# Designing a minibinder against a CMP/dCMP-type deaminase domain

The target is a CMP/dCMP-type deaminase domain-containing protein from the Terrabacteria group.

Target sequence: MVNELERLLSNSNSPYDKECFSCIVVMKDGNTFSGVTVKNSVFRDAIYAEQAAIARAITSGYKYGDFAEIHIMVSTSNINDLRHINKDMIVEHFEPSSEVFLYDINRNSKIMKVGHLIFNIY

Starting binder: SPPDSRDPRYRRHVRVVIRFLAFFSPDSPEFAQLLRNIIAFAEQVIAESDSRRQRRNARRILRLARRMLREKASDGIPEMQRAHDRMQ

A model of the two together, with the target as the first chain:
């Protein structure tokens, strides 16, 4: 998982930005879908890594209740910075008991339940 | 321009909030906060919606949320979900 997340970061179109993200969603049947940060000159048209991964899963026919877990890596050393993940997209599609796995570029890891993303933790 | 009572931020978000409510213990601060969010949603619908059906079901949600907050109870969640579904 972590090796693939790290490899995916190089596919983001933001080579000199401060941060980018890679994401893998794991379905209950074991299939996976990936996404990376897609930057855009009009910032509201940018795509979060988890948006891309979730959208691919939905496009492939998966529905609410089919999502098992989500893995997200940030390209920096700041694993605790939740400001840049799209919590609204995650809580819409994942059951609250589902797990979120967070990683940073130094391979530090953190696990939390999707249920805890419903609040603005900041 | 006037507030849009159909604002998708409020309607979609409250569906998720109700769905997540059972994840937390009824006596937890998280549960209480989710109920306060639901109360705020219901009050906004009652004040702003042009639909009698939406207002009626929002008043049902409001009564259930206030009771559950006061009593630290979760037994009203299924009816709350049904009332919200009737607003759609």
């Amino acid at each position: 998982m972590v090796n693939e997340l790290e490899r995916l970061l190089s596919n983001s179109n933001s080579p000199y930005d401060k941060e980018c993200f890679s994401c893998i969603v794991v379905m209950k049947d074991g299939n996976t879908f990936s996404g990376v940060t897609v930057k855009n000159s009009v910032f509201r048209d940018a795509i979060y890594a988890e948006q891309a991964a979730i959208a691919r899963a939905i496009t492939s026919g998966y529905k609410y209740g089919d999502f098992a877990e989500i893995h997200i890596m940030v390209s920096t050393s700041n694993i605790n910075d939740l400001r840049h993940i799209n919590k609204d997209m995650i809580v819409e599609h994942f059951e609250p008991s589902s797990e979120v796995f967070l990683y940073d570029i130094n391979r530090n890891s953190k696990i939390m339940k999707v249920g805890h993303l419903i609040f603005n933790i900041y | 321009s006037p507030p849009d009572s159909r604002d998708p931020r409020y309607r979609r978000h409250v569906r998720v909030v109700i769905r997540f409510l059972a994840f937390f213990s009824p006596d937890s601060p998280e549960f209480a906060q989710l109920l306060r969010n639901i109360i705020a949603f219901a009050e906004q619908v009652i004040a702003e919606s042009d639909s009698r059906r939406q207002r009626r079901n929002a008043r049902r949600i409001l009564r259930l949320a206030r009771r559950m907050l006061r009593e630290k109870a979760s037994d009203g969640i299924p009816e709350m979900q049904r009332a919200h579904d009737r607003m759609q």

Every structure and outcome here is a computed prediction, with no experimental confirmation.

## The binder's loop and its flanking helices

Q: Does changing the binder's Phe24 to Gln reduce its predicted affinity for the target?

A: Yes, predicted affinity falls sharply. Phe24 sits in the loop after helix 1 and rests against the target's Ile118 and Phe119. With Gln, the binder has no reliable placement. A polar amide is probably a poor stand-in for a ring on this greasy surface. The starting design remains the current lead.

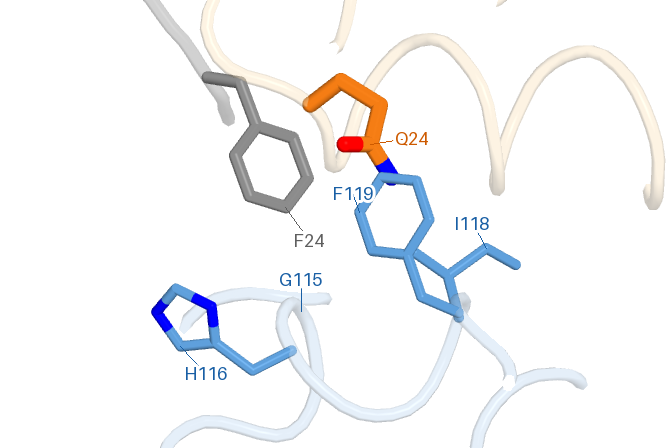
Phe24 to Gln, overlaid on the earlier pose near the target's Ile118 and Phe119, with the old side chain gray, the new one orange and target residues blue. The close-ups each come from a single predicted structure, whose polar contacts are dashed; a bond that most other predictions lack is treated as absent in the text.

Q: True or false: Gln33 to Asn weakens predicted binding.

A: False; it barely shifts. On the binder's helix 2, both amides lean on the target's Phe119, so the shorter one appears to reach well enough. The current lead keeps Gln.

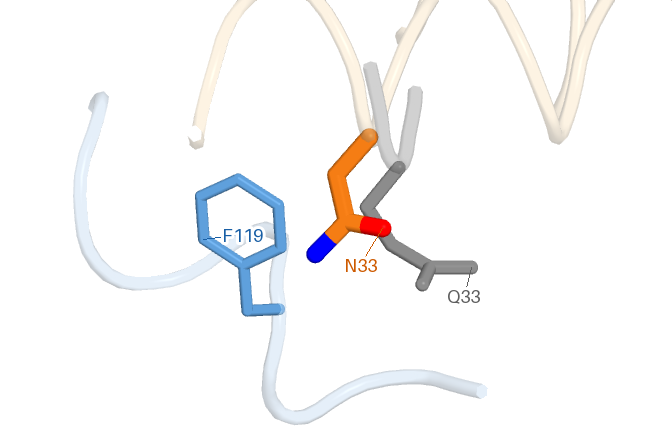
Gln33 to Asn beside the target's Phe119.

Q: Does binding get worse or better with Arg15 to Ala plus Phe23 to His?

A: Most likely neither. Both sit on helix 1. Ala15 gives up a salt bridge to the target's Glu92. Phe23 spans the target's Pro96, Ser97, Lys113, Gly115 and His116, whereas His23 touches only Pro96. Meanwhile the binder's Arg12 pairs with Glu92 and its Tyr10 meets the target's Tyr122, which may offset the losses. Neither substitution is kept.

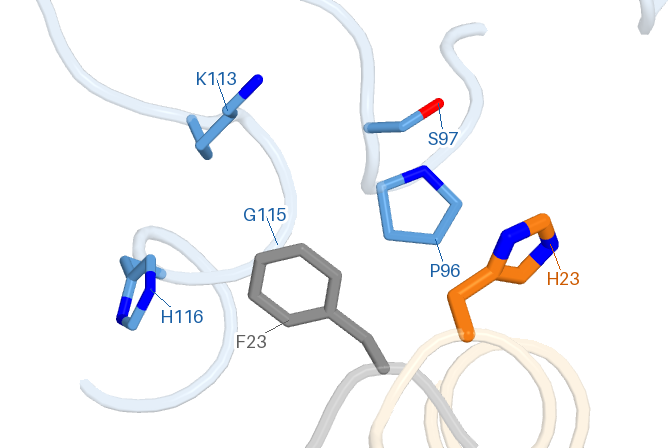
Phe23 to His near the target's Pro96, Ser97, Lys113, Gly115 and His116.

Q: Should I expect Glu30 to Met to boost binding?

A: No, expect a decline. Glu30, on helix 2, lies against the target's Phe119. Methionine might seem a natural partner for a ring, yet this variant has no dependable docked position. The contacts do not explain why, and Glu stays.

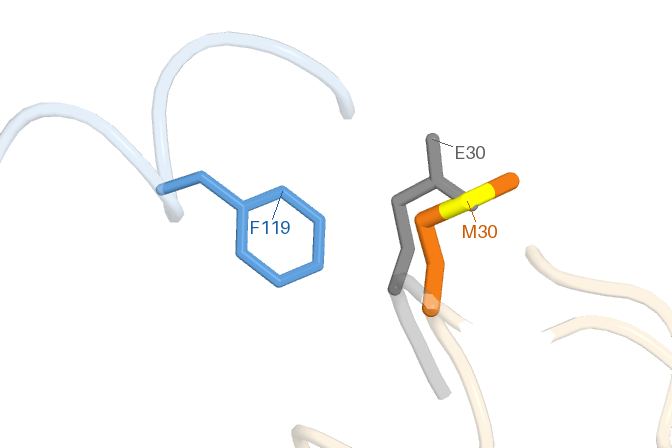
Glu30 to Met beside the target's Phe119.

## Across both helices

Q: Does Arg9 to Ala with Asn37 to Lys reduce predicted affinity?

A: No, it rises greatly in the prediction. Neither original residue holds a lasting contact. Now Ala9, on helix 1, grazes the target's C-terminal Tyr122, and Lys37, on helix 2, hydrogen-bonds to that residue's backbone. Lysine's long, positively charged side chain plausibly suits the end of a chain.

Elsewhere, the binder's Tyr10 settles against Tyr122 and its Arg19 adds hydrogen bonds to the target's Tyr64 and Val91 backbone, while the Arg15 salt bridge disappears. The credit cannot be divided between the substitutions, and both enter the new current lead.

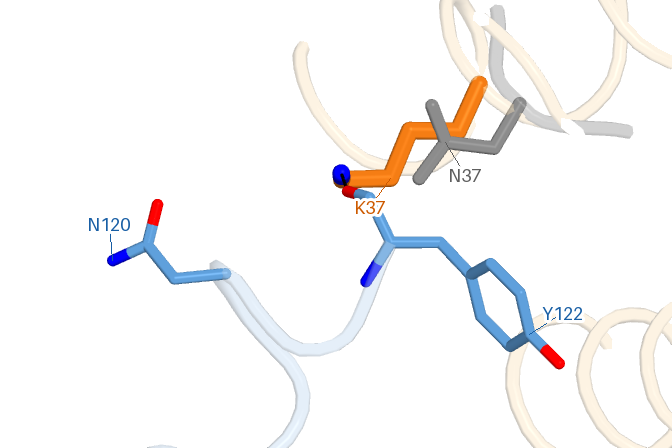
Asn37 to Lys near the target's Asn120 and Tyr122.

Q: True or false: Arg19 to Gln with Glu30 to Leu weakens predicted binding.

A: True, and by a lot. From helix 1, Arg19 lies against the target's Tyr64 and hydrogen-bonds to it and to the backbone of Val91 and Glu92. The shorter, neutral Gln holds none of these. Leu30 still meets the target's Phe119, and the binder's Val16 gains contact with Ile118. Losing the arginine network is the likelier cause, though Leu30 may contribute. Both substitutions are dropped.

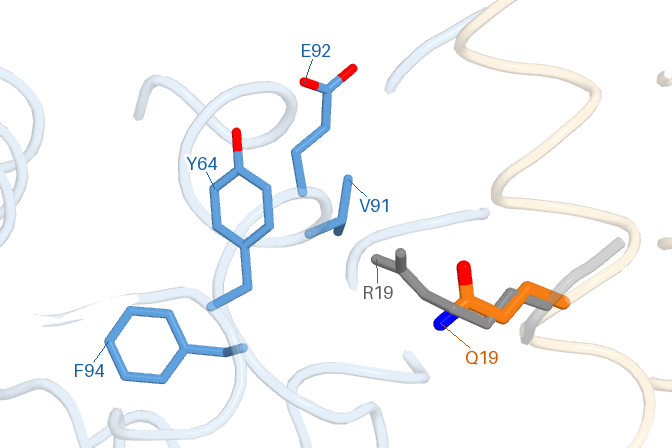
Arg19 to Gln near the target's Tyr64, Val91, Glu92 and Phe94.

Q: Does binding get worse or better with Phe24 to Trp?

A: Much worse, most likely. In the current lead, Phe24 covers the target's Gly115, His116 and Phe119. With Trp, no convincing complex emerges. The larger ring system may fit this spot awkwardly, and Phe stays.

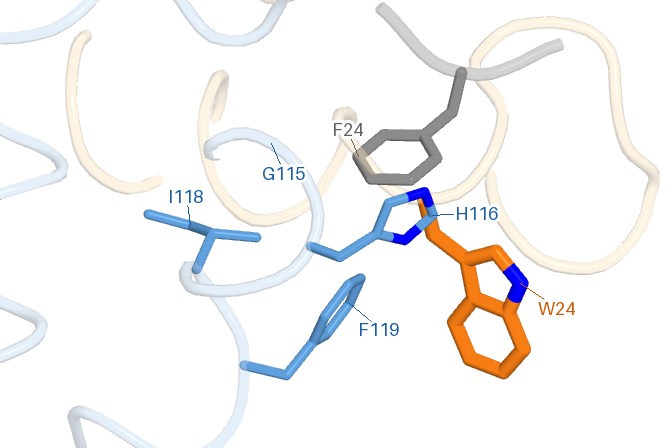
Phe24 to Trp, overlaid on the earlier pose near the target's Gly115, His116, Ile118 and Phe119.

Q: Should I expect His13 to Gln with Phe24 to Leu to boost binding?

A: No, expect a steep decline. His13, on helix 1, nestles against the target's Ile121 and Tyr122, while Phe24 covers the patch around His116. The variant removes both rings, and its placement becomes uncertain. Either loss could be responsible, and neither substitution is kept.

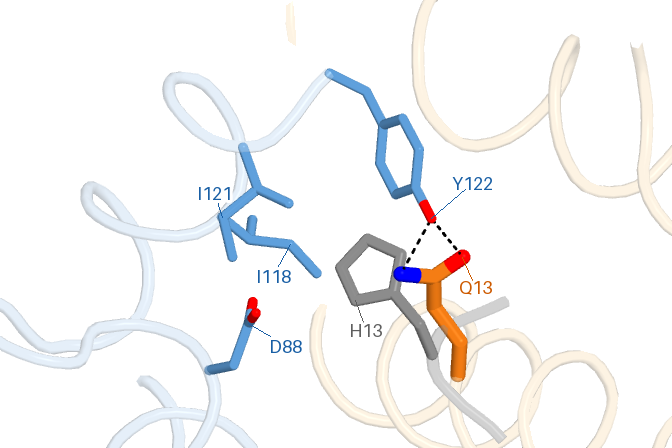
His13 to Gln near the target's Asp88, Ile118, Ile121 and Tyr122.

## Helix 1 and the target's C-terminal stretch

Q: Does Tyr10 to Arg reduce predicted affinity?

A: Yes, it seems to decrease. Tyr10, on helix 1, lies against the target's Tyr122, but Arg finds no stable partner. The binder's Pro3 also loses Tyr122, and His13 loses both Ile121 and Tyr122. This suggests that the ring helps hold a small cluster around the target's tail. Tyr stays.

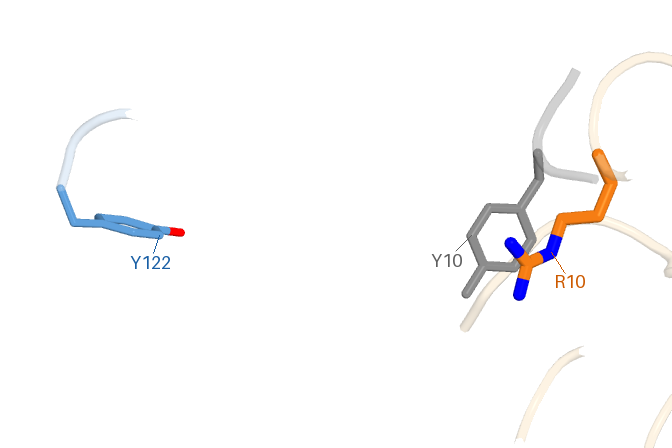
Tyr10 to Arg beside the target's Tyr122.

Q: True or false: Phe24 to Leu, on its own, weakens predicted binding.

A: True, it becomes far weaker in the model. Leu keeps none of Phe24's contacts with the target's Gly115, His116 and Phe119. The binder's Phe23 shifts from Ser97 and Lys113 toward Glu95, and Arg19 loses its bond to the Val91 backbone. Being hydrophobic is apparently not enough without the ring's reach and flat face, so Phe stays.

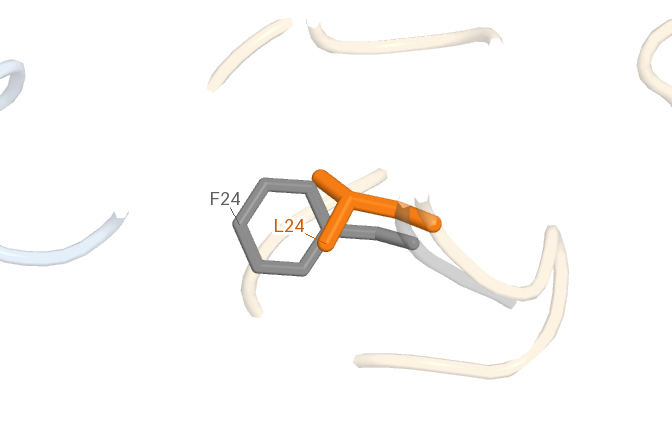
Phe24 to Leu, with the old binder overlaid on the new pose and no target residue close enough to draw.

Q: Does binding get worse or better with His13 to Tyr?

A: Better, most likely. Tyr keeps histidine's contacts with the target's Ile121 and Tyr122, adds packing against Ile118, and hydrogen-bonds to the Ile118 backbone. A longer aromatic side chain with a polar tip seems well matched to nonpolar groups beside an available backbone partner. The binder's Arg15 also regains its salt bridge to Glu92, and Val16 reaches Ile118. Tyr13 joins the current lead.

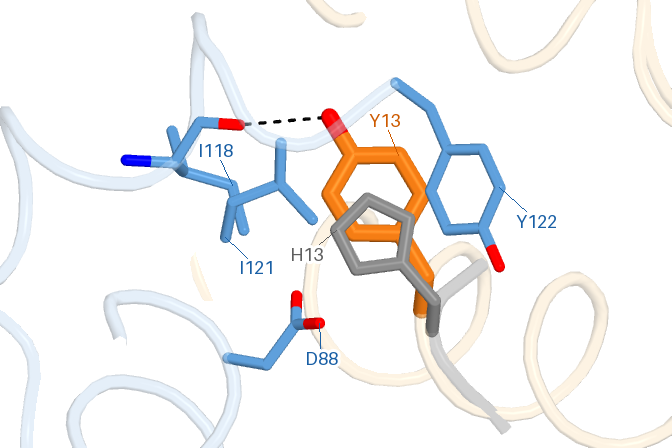
His13 to Tyr near the target's Asp88, Ile118, Ile121 and Tyr122.

## Around the binder's loop

Q: Should I expect Phe24 to Val to boost binding?

A: No, expect a decline. The small, branched Val appears too short for the target's Gly115, His116 and Phe119, and holds no contact. The binder's Phe20 also loses Val114, Phe23 trades Ser97 for Glu95, and Arg19 loses its hydrogen bond to Tyr64. As with Leu, the disturbance spreads beyond the loop, and Phe stays.

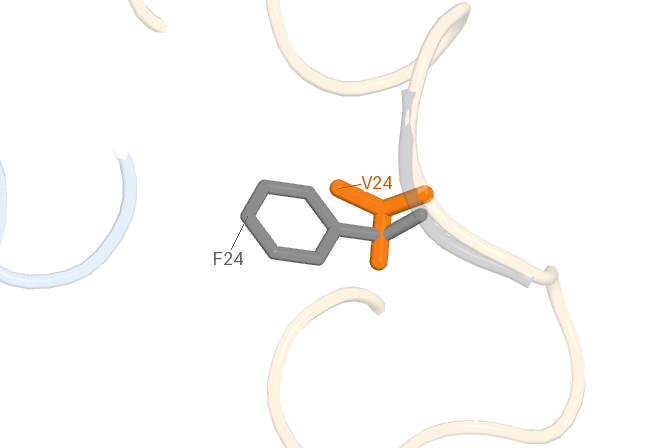
Phe24 to Val, with the old binder overlaid on the new pose and no target residue close enough to draw.

Q: Does Phe24 to Trp with Pro29 to Ala reduce predicted affinity?

A: Yes, it drops heavily in the prediction. Pro29, on helix 2, has no regular contact with the target, while Phe24 covers Gly115, His116 and Phe119. The variant cannot be placed with confidence. That echoes the earlier Trp result, although Ala29's share is unknown. Both are discarded.

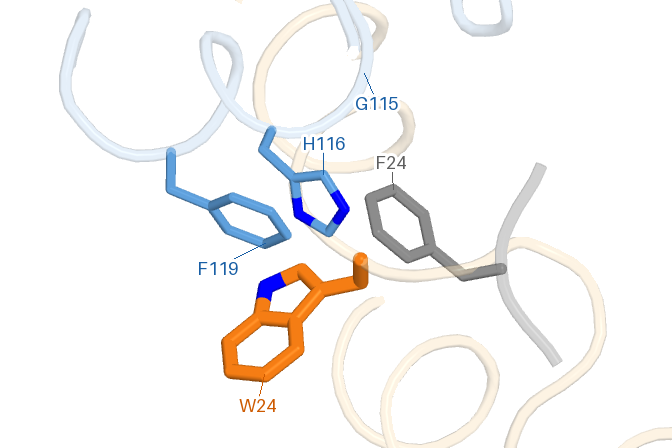
Phe24 to Trp, overlaid on the earlier pose near the target's Gly115, His116 and Phe119.

Q: True or false: with Tyr13 in place, Phe24 to Trp alone weakens predicted binding.

A: True, by a wide margin. This time Trp does settle against the target's His116 and Phe119, but it misses Gly115. The binder's Val16 also loses Ile118, and Arg19 loses its bond to the Glu92 backbone. The extra bulk may nudge helix 1 out of position. The current lead is unchanged.

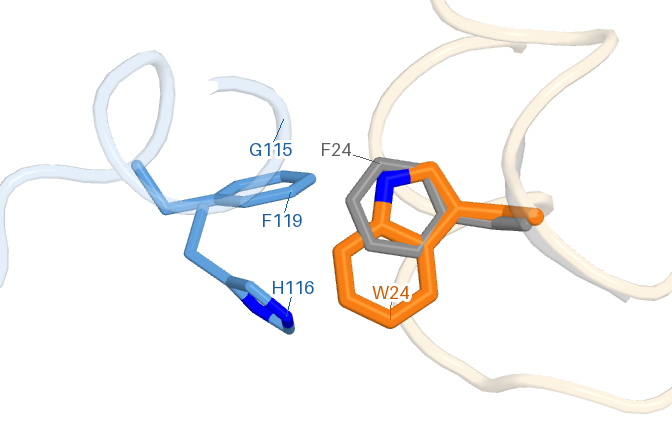
Phe24 to Trp near the target's Gly115, His116 and Phe119.

## Along helix 1 and into the loop

Q: Does binding get worse or better with Arg19 to Lys plus Phe20 to Tyr?

A: Much worse, most likely. Lys19 still touches and hydrogen-bonds to the target's Tyr64, but drops arginine's bonds to the Val91 and Glu92 backbone. Tyr20 keeps phenylalanine's packing against Val91, Pro96, Val114, Gly115 and Ile118, and adds backbone hydrogen bonds to Val91 and Phe94. The binder's Val16 loses Glu92, and Leu34 loses Ile118.

Lysine may be unable to bridge as many partners as arginine, or a hydroxyl may be costly in this nonpolar pocket. The variant cannot separate these ideas, and neither substitution is kept.

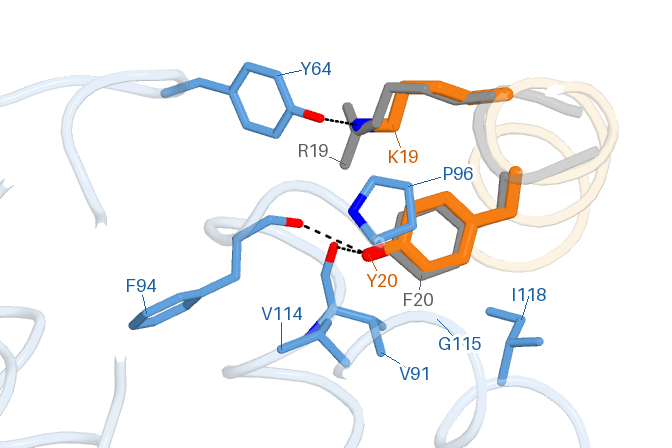
Arg19 to Lys and Phe20 to Tyr near the target's Tyr64, Val91, Phe94, Pro96 and Ile118.

Q: Should I expect Arg11 to Trp with Phe24 to Trp to boost binding?

A: No, expect no real change. Position 11, on helix 1, has no persistent target contact with either residue. Trp24 again meets the target's His116 and Phe119 without Gly115, and the binder's Val16 loses Glu92. The contacts do not explain why this pair escapes the earlier penalty, but Trp24 evidently can be accommodated in some settings. Neither substitution is carried forward.

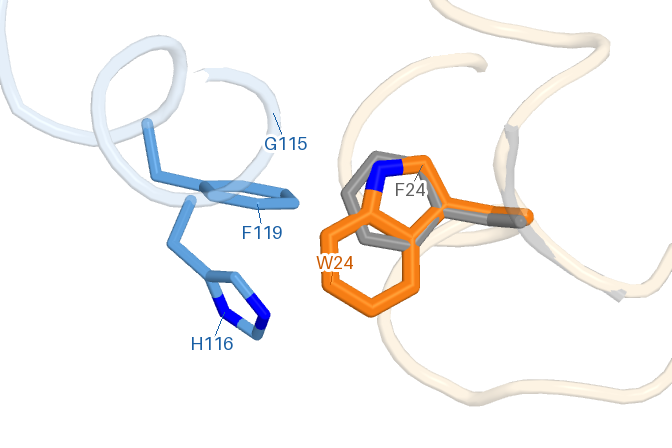
Phe24 to Trp beside the target's Gly115, His116 and Phe119.

Q: Does Val16 to Thr reduce predicted affinity?

A: No, it seems steady. Thr has much the same branched shape as Val and keeps this helix 1 position against the target's Val91 and Ile118. Its contact with Glu92 goes, as does the Arg15 salt bridge, so neither appears essential. The current lead retains Val.

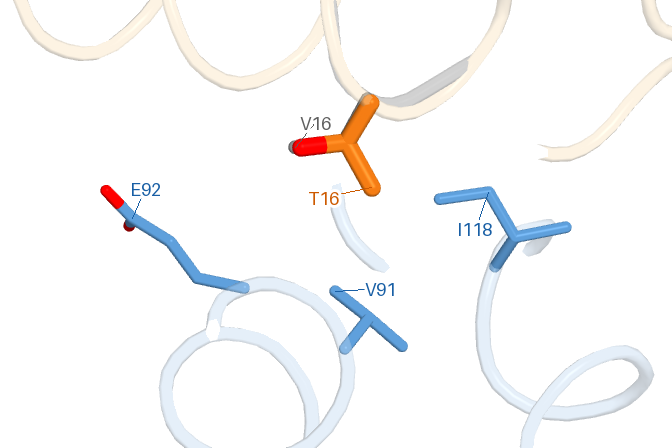
Val16 to Thr near the target's Val91, Glu92 and Ile118.

Q: True or false: Ser25 to Pro weakens predicted binding.

A: False; it hardly moves. Neither residue engages the target from this loop position, and the loop seems to tolerate proline's rigidity even next to Phe24. Ser stays.

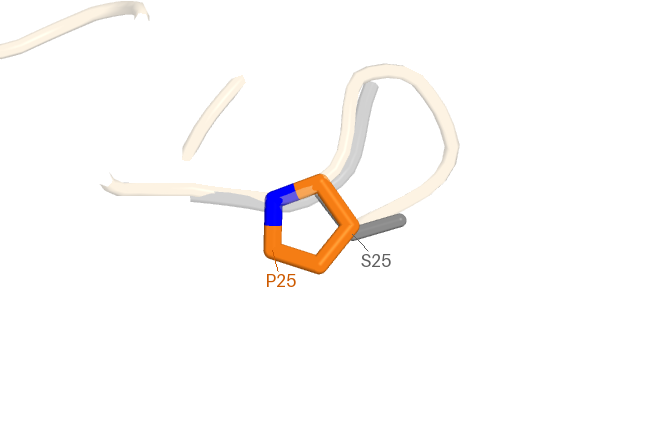
Ser25 to Pro, with no target residue close enough to draw.

Q: Does binding get worse or better with Tyr13 to Phe?

A: Worse, most likely. Phe still lies against the target's Ile118, Ile121 and Tyr122, but without a hydroxyl it cannot bond to the Ile118 backbone. The Arg15 salt bridge and Val16's contact with Ile118 also vanish. Since only the hydroxyl differs, its hydrogen bond probably helps seat helix 1. Tyr stays.

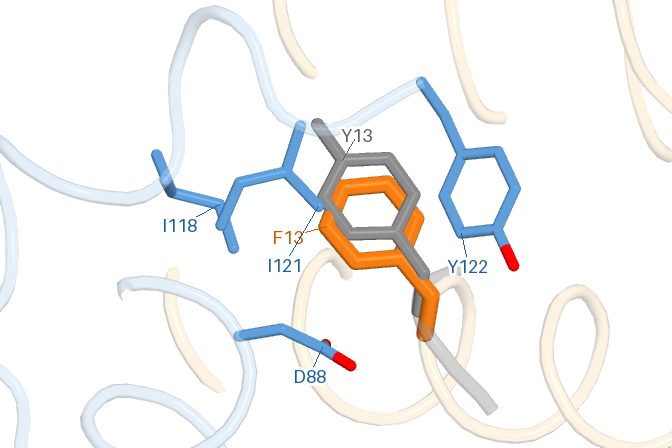
Tyr13 to Phe near the target's Asp88, Ile118, Ile121 and Tyr122.

## The whole interface

The best design carries Arg9 to Ala, His13 to Tyr and Asn37 to Lys. It is predicted to bind far better than the starting design, with a confidently modelled interface.

Final binder: SPPDSRDPAYRRYVRVVIRFLAFFSPDSPEFAQLLRKIIAFAEQVIAESDSRRQRRNARRILRLARRMLREKASDGIPEMQRAHDRMQ

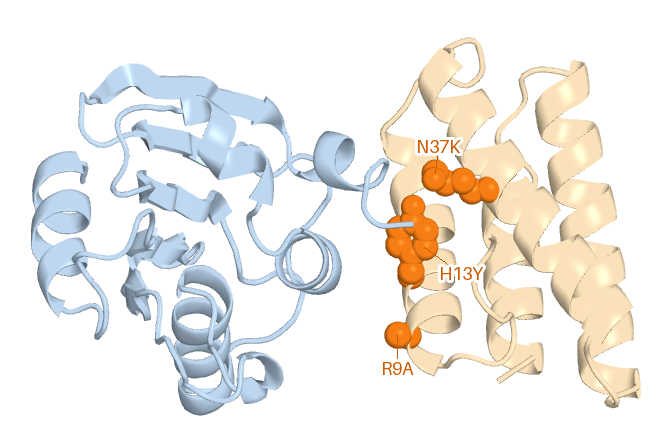
The final complex, with the target pale blue, the binder pale orange and side chains that differ from the start as orange spheres.

The predictions favor aromatic cover over the target's C-terminal region. The binder's Phe20 fills the patch from Val91 and Pro96 to Ile118, while Phe24 covers Gly115, His116 and Phe119. Tyr10 rests on the target's Tyr122, and Tyr13 combines packing there with a bond to the Ile118 backbone.

They also favor long, positively charged side chains that reach the target's backbone. The binder's Arg19 links Val91 and Glu92 to Tyr64, and Lys37 bonds to Phe119 and Tyr122 in the final model. Evidence for these two, and for Phe20, comes from contacts and paired substitutions only.

Binder positions 16, 25 and 33 tolerate the substitutions tried, and the Arg15 salt bridge looks dispensable. The predictions argue against polar or smaller aliphatic residues at 24, and usually against Trp there. They also disfavor Met at 30, Arg at 10, and removing the hydroxyl from Tyr13.